The starting design is an 88-residue minibinder that lays its second and third helices against RelE, an addiction module toxin from Enterobacterales. All structures and binding outcomes here are computed predictions, not measurements.

Target sequence: MGKSKRARLPFRSDYTKTFVKAWERYNKAGRRDMHETAAIMSMVLSGNPLPAHYNDHALTGNMQGFRELHIGGDYLLVYRLDDEKHLVVFTDLGTHAELFE

Starting design: NLKEMEEKLKNLLNELKEVEKTLDVEKIIKLRKIQVKLIVEYGQLKPSLSKKEKKENKKTADRIIPTIYQIFMQSDKVIALLEEKQAQ

Structure prediction before any mutation:
Amino acid sequence: MGKSKRARLPFRSDYTKTFVKAWERYNKAGRRDMHETAAIMSMVLSGNPLPAHYNDHALTGNMQGFRELHIGGDYLLVYRLDDEKHLVVFTDLGTHAELFE
Amino acid sequence: NLKEMEEKLKNLLNELKEVEKTLDVEKIIKLRKIQVKLIVEYGQLKPSLSKKEKKENKKTADRIIPTIYQIFMQSDKVIALLEEKQAQ
Repeated sequence: MGKSKRARLPFRSDYTKTFVKAWERYNKAGRRDMHETAAIMSMVLSGNPLPAHYNDHALTGNMQGFRELHIGGDYLLVYRLDDEKHLVVFTDLGTHAELFE
Repeated sequence: NLKEMEEKLKNLLNELKEVEKTLDVEKIIKLRKIQVKLIVEYGQLKPSLSKKEKKENKKTADRIIPTIYQIFMQSDKVIALLEEKQAQ
């Protein structure tokens, strides 16, 4: 009984090499709002509902199991949610063309 | 003010480094909530700055993004350690 009722740990994040390279590229270039990107990543990790205008949704086909949201315009964040492991894996960051060819 | 935000983020990072030593579950939960609040607040602060303020604060802003990255990394490290202990 005891401590099994304690608050569940927050979601942990992990990052693909692709995501890290994209983050570094966008941060260096200064063409995208890295501050809003960090805020949205924090919101995803919080487990709270995201504002609807980010249009967070599941991907299909060969991207089954991944989710994407729209940071703004053509700029996307792609991630995978593993609820069993309580883990968010940030997978990719960029424009639709950059991510999906 | 952007310098005030930088100090708050640095303090958060320091607290995250300290909680790695104690592995206090309630503390990491509290710090993650502070992380969300501060980073969202920061995202709103930079667009509201005047042209002069943006020029004067450029170096501070350049320091903030790496600090935020470290905050993500450090909080994930602590949570992973706690998850490992709970799985034992």

In the middle of the interface, binder residues V36, I39, V40 and F72 cover a target helix from A38 to S46. At one end, the binder's Y42, K46 and I65 surround target H35. At the other, the binder meets a loop and strand running from target A7 to Y15. Every mutation below is in the binder.

## Trial 1: K46Y and P47K

What do K46Y and P47K do in helix 2?

Prediction: The variant is a better binder. Y46 stays against target H35 without lysine's hydrogen bond, while K47 adds a salt bridge to target E36. Removing proline may also steady the helix, though the contributions cannot be separated. Both mutations enter the running best.

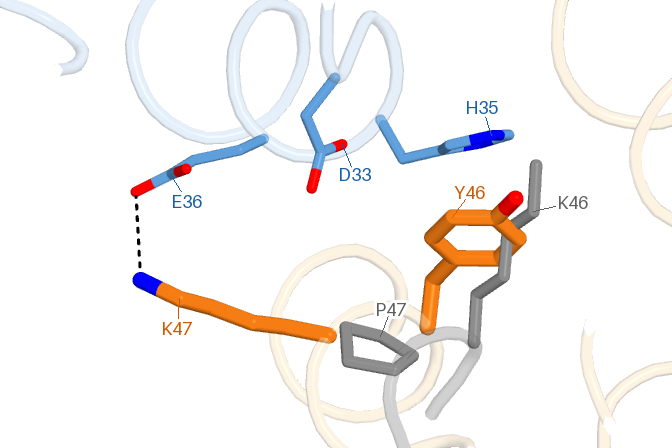
K46Y and P47K near target D33, H35 and E36, with old side chains gray, new ones orange and target residues blue. The close-ups each come from a single predicted structure, whose polar contacts are dashed; some don't hold up in repeat predictions, and the text doesn't count them.

## Trial 2: Y46E

What if the new tyrosine becomes glutamate?

Prediction: Y46E leaves binding about the same. Either side chain rests against target H35, suggesting that an aromatic ring is optional here. Y46 stays.

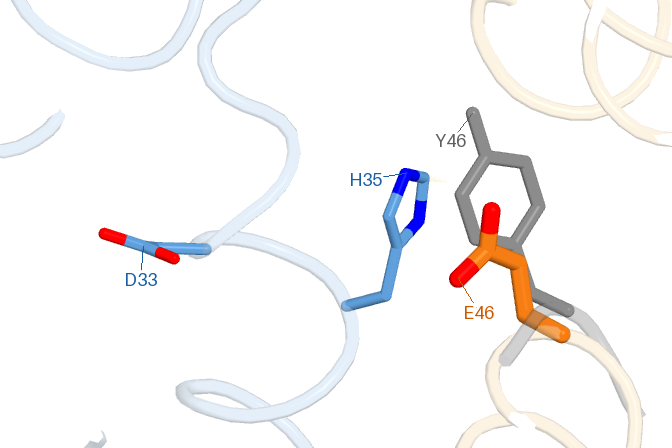
Y46E beside target D33 and H35.

## Trial 3: Y42D

How does Y42D fare, one helical turn away?

Prediction: It strengthens binding and is carried forward. Like tyrosine, aspartate touches and hydrogen-bonds to target H35. That histidine also gains contact with binder I64 and a hydrogen bond to the backbone of binder A61, so the shorter side chain may let it settle closer to helix 3.

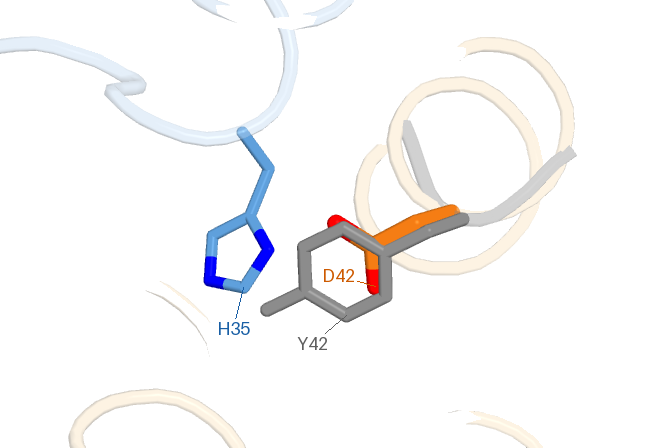
Y42D beside target H35.

## Trial 4: A80G and L82A

What comes of trimming helix 3 with A80G and L82A?

Prediction: Binding is essentially unchanged. Position 80 only grazes target R12 either way, and A82 still reaches target L9. Binder I28 picks up target L9 and P10, perhaps offsetting the lost bulk. Neither mutation is kept.

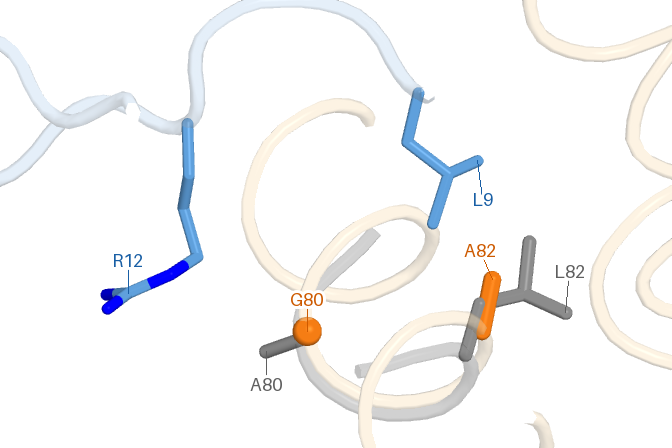
L82A and A80G with target L9 and R12.

## Trial 5: R32L and A61L

How do two leucines, R32L and A61L, compare with the running best?

Prediction: The variant is a comparable binder. L32 retains contact with target P10 but loses arginine's hydrogen bond to the target F11 backbone. Position 61 trades its backbone hydrogen bond to target H35 for packing. Gains and losses elsewhere may balance out, and the running best stands.

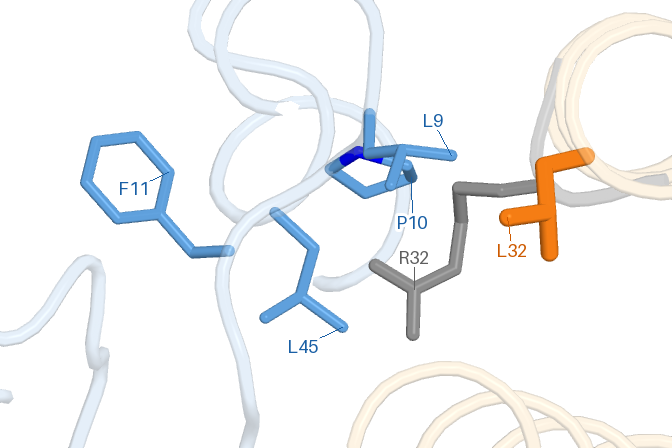
R32L among target L9, P10, F11 and L45.

## Trial 6: R32F, I39K and E83D

What happens when R32F, I39K and E83D come together?

Prediction: This is a far poorer binder, and it is set aside. Previously, R32 hydrogen-bonds to target F11, I39 sits against target A38 and S42, and E83 forms a salt bridge with target R12. The variant cannot be placed reliably, so its contacts are unknown. Burying a charge at position 39 is one plausible cause, but any of the three mutations could contribute.

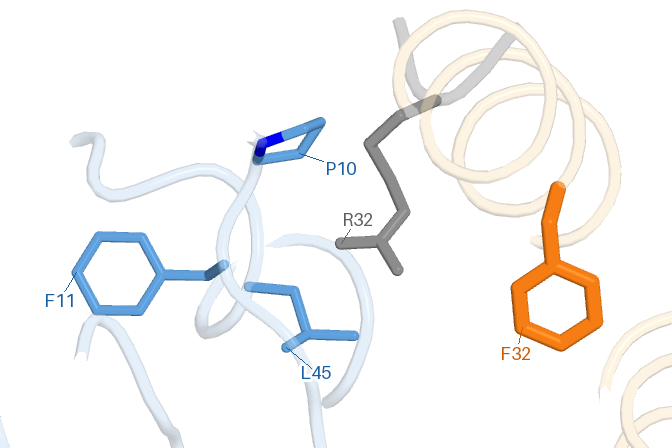
R32F, overlaid on the earlier design's pose, with target P10, F11 and L45.

## Trial 7: I65P and L82V

How does helix 3 respond to I65P and L82V?

Prediction: Binding holds about level. Proline often disrupts helices, yet P65 keeps isoleucine's contacts with target M34 and H35 and adds W23. V82 still meets target L9. Neither is adopted.

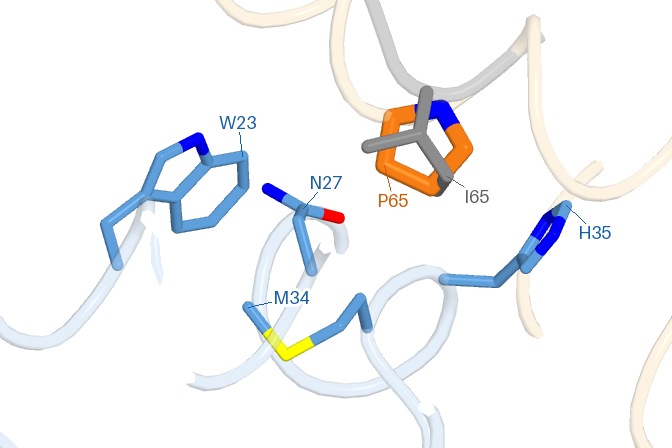
I65P with target W23, N27, M34 and H35.

## Trial 8: E26V

Does removing a charge with E26V matter?

Prediction: It makes little difference to binding. Glutamate only brushes target A7, and valine finds no lasting partner, as suits a position on the fringe. E26 remains.

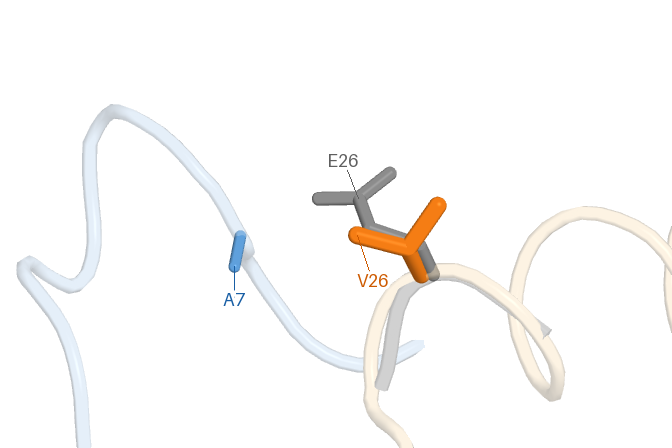
E26V near target A7.

## Trial 9: K47Y

What does K47Y do to binding?

Prediction: The variant binds about as well as the running best. The salt bridge to target E36 disappears and tyrosine forms no stable contact in its place, which suggests that the bridge contributes little. K47 is retained.

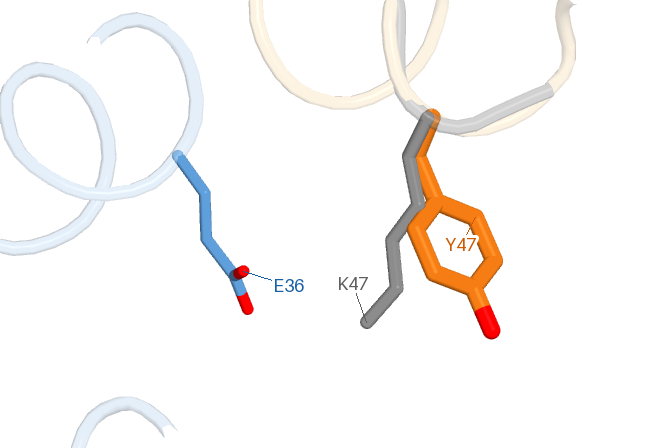
K47Y near target E36.

## Trial 10: V40T, I65M and M73F

Where do V40T, I65M and M73F leave the design?

Prediction: Binding is much the same. T40 keeps valine's contact with target M43. M65 adds target W23 to M34 and H35, whereas F73 loses methionine's contact with target Y15. These shifts may cancel, and none is carried forward.

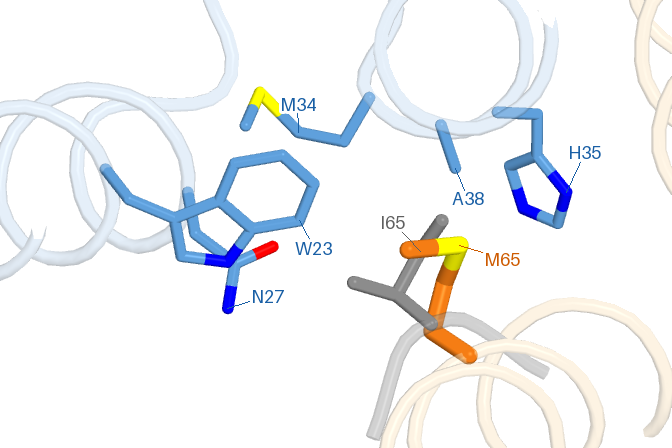
I65M among target W23, N27, M34, H35 and A38.

## Trial 11: D42H, A61S and I65T

What is the effect of D42H, A61S and I65T?

Prediction: Together they weaken binding and are dropped. H42 preserves the hydrogen bond to target H35, but S61 loses the one alanine's backbone makes. T65 only skims target M34 and H35, where isoleucine packs. A smaller, more polar residue probably covers this patch less well, although its effect is not isolated.

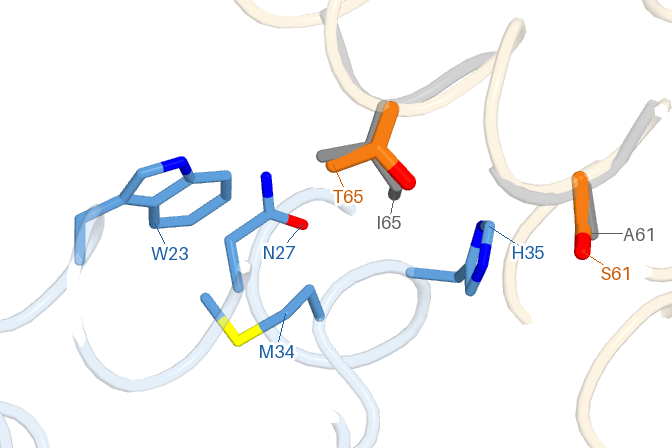
I65T and A61S with target W23, N27, M34 and H35.

## Trial 12: V25I and D76L

What follows from pairing V25I with D76L?

Prediction: The result is a similar binder. I25 has less contact with target L9 than valine does. L76 gives up aspartate's hydrogen bonds to target S13 and Y15 and leans on Y15 instead, so nonpolar packing may substitute for them. The running best is unchanged.

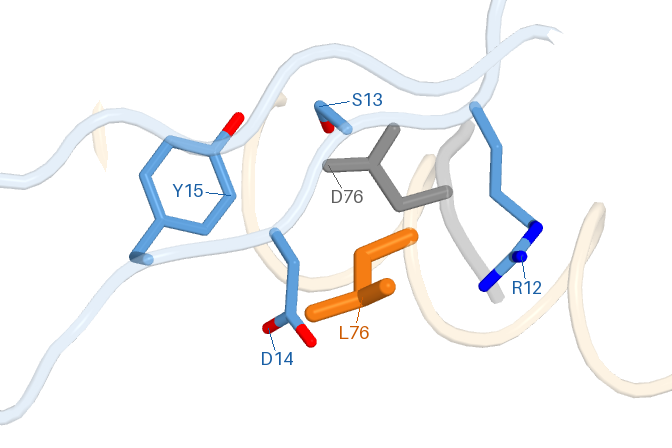
D76L beside target R12, S13, D14 and Y15.

## Trial 13: G43A, D76L and L82A

And if D76L is combined with G43A and L82A?

Prediction: The combination strengthens binding, and all three join the running best. A43 rests on target H35, which glycine hardly reaches. L76 replaces aspartate's hydrogen bonds with packing against target R12 and Y15. A82 keeps target L9, while binder I28 again gains L9 and P10. D76L and L82A each appear in earlier neutral trials, so the benefit may depend on the combination.

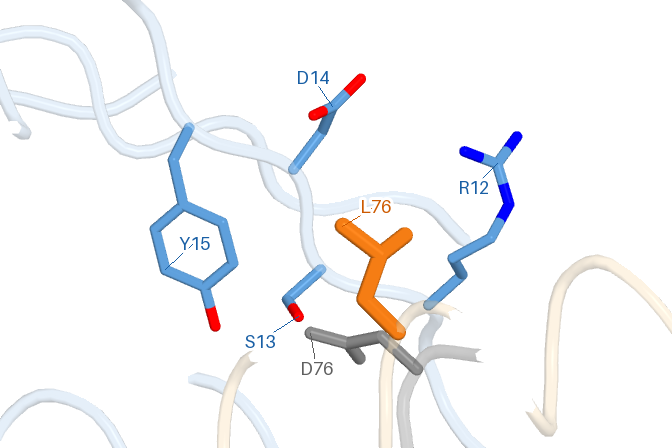
D76L along the target strand from R12 to Y15.

## Trial 14: A43L

What does the extra bulk of A43L do?

Prediction: Binding stays roughly where it is. Leucine extends beyond target H35 to E36 and A39, but the added contacts bring no evident benefit. A43 stays.

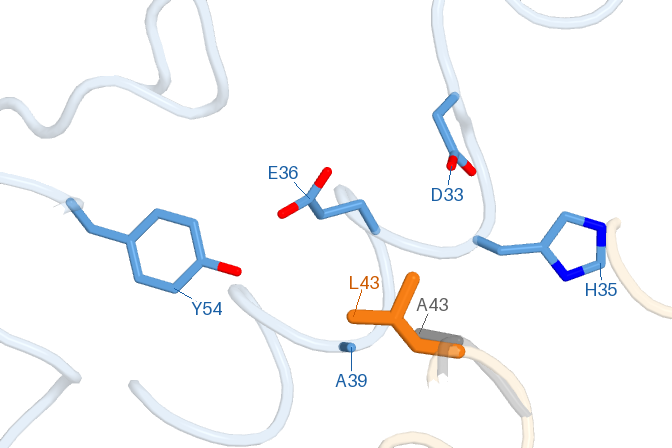
A43L with target D33, H35, E36, A39 and Y54.

## Trial 15: V40I, A43G and P66S

How does restoring glycine with A43G, alongside V40I and P66S, turn out?

Prediction: The variant is an equally good binder, more or less, and is not kept. I40 still touches target M43, position 66 remains off the interface, and G43 largely lets go of target H35. This argues against alanine alone explaining the gain in trial 13.

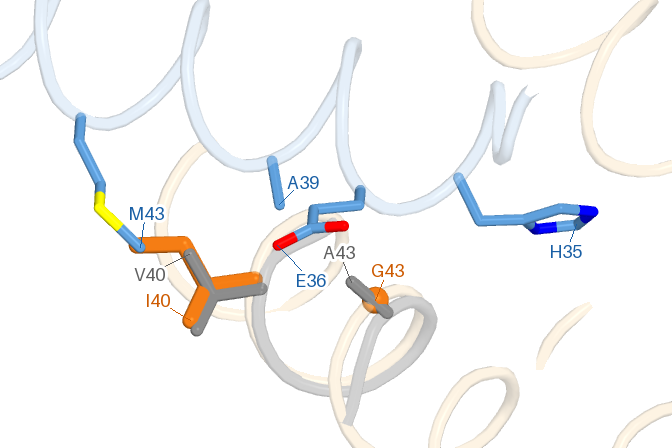
A43G and V40I with target H35, E36, A39 and M43.

## Trial 16: I28L and I65E

What about replacing two isoleucines through I28L and I65E?

Prediction: The variant is a poorer binder, so both isoleucines stay. L28 holds target P10 but loses L9. Where I65 contacts target W23, N27, M34 and H35, glutamate just grazes N27. A charge probably suits this largely nonpolar patch badly, though I28L may share the blame.

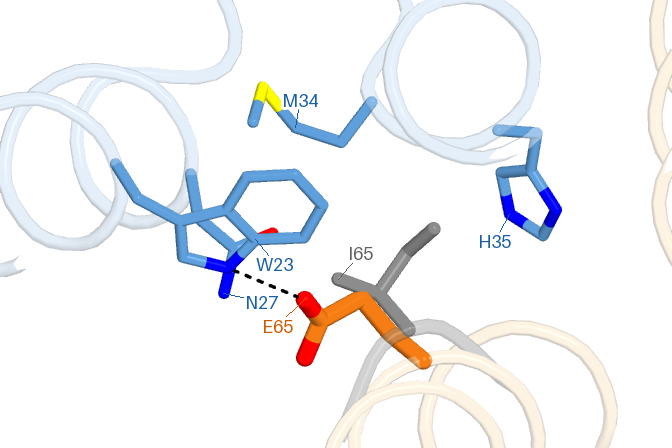
I65E with target W23, N27, M34 and H35.

## The final design

The overall best comes from trial 13 and is a far better predicted binder than the start. It carries Y42D, G43A, K46Y, P47K, D76L and L82A.

Final sequence: NLKEMEEKLKNLLNELKEVEKTLDVEKIIKLRKIQVKLIVEDAQLYKSLSKKEKKENKKTADRIIPTIYQIFMQSLKVIALAEEKQAQ

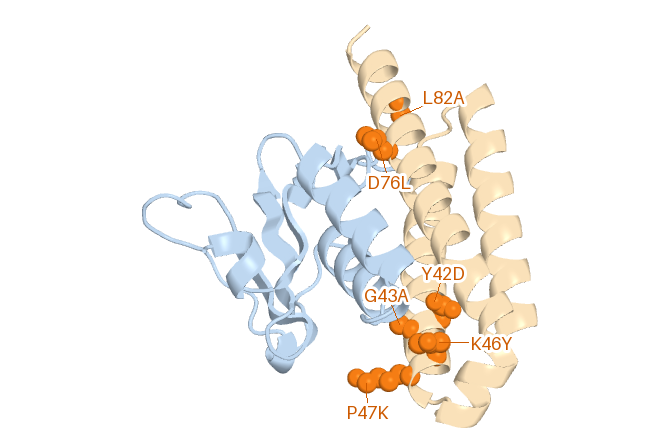
The final complex, with the target pale blue, the binder pale orange and side chains that differ from the start as orange spheres.

## What RelE wants from a binder

The predictions favor a close fit around target H35. Aspartate in place of tyrosine at binder position 42 is the only gain traced to a single mutation, while positions 43, 46 and 47 accept varied side chains. Position 65, facing target W23 and M34, appears to want a nonpolar residue: isoleucine, methionine and proline all serve, whereas threonine and glutamate occur in poorer predicted binders.

In the middle, the favored design covers the target helix with hydrophobic V36, I39, V40 and F72. Along the target's loop and strand it places nonpolar I28, L76 and I79, with alanine sufficient at 82 and E83 paired with target R12. Leucine at 76 comes out ahead only in combination.

The predictions argue most strongly against combining lysine at 39, phenylalanine at 32 and a shortened acid at 83. They favor preserving nonpolar coverage, and give little reason to add bulk at 43 or to insist on a salt bridge at 47.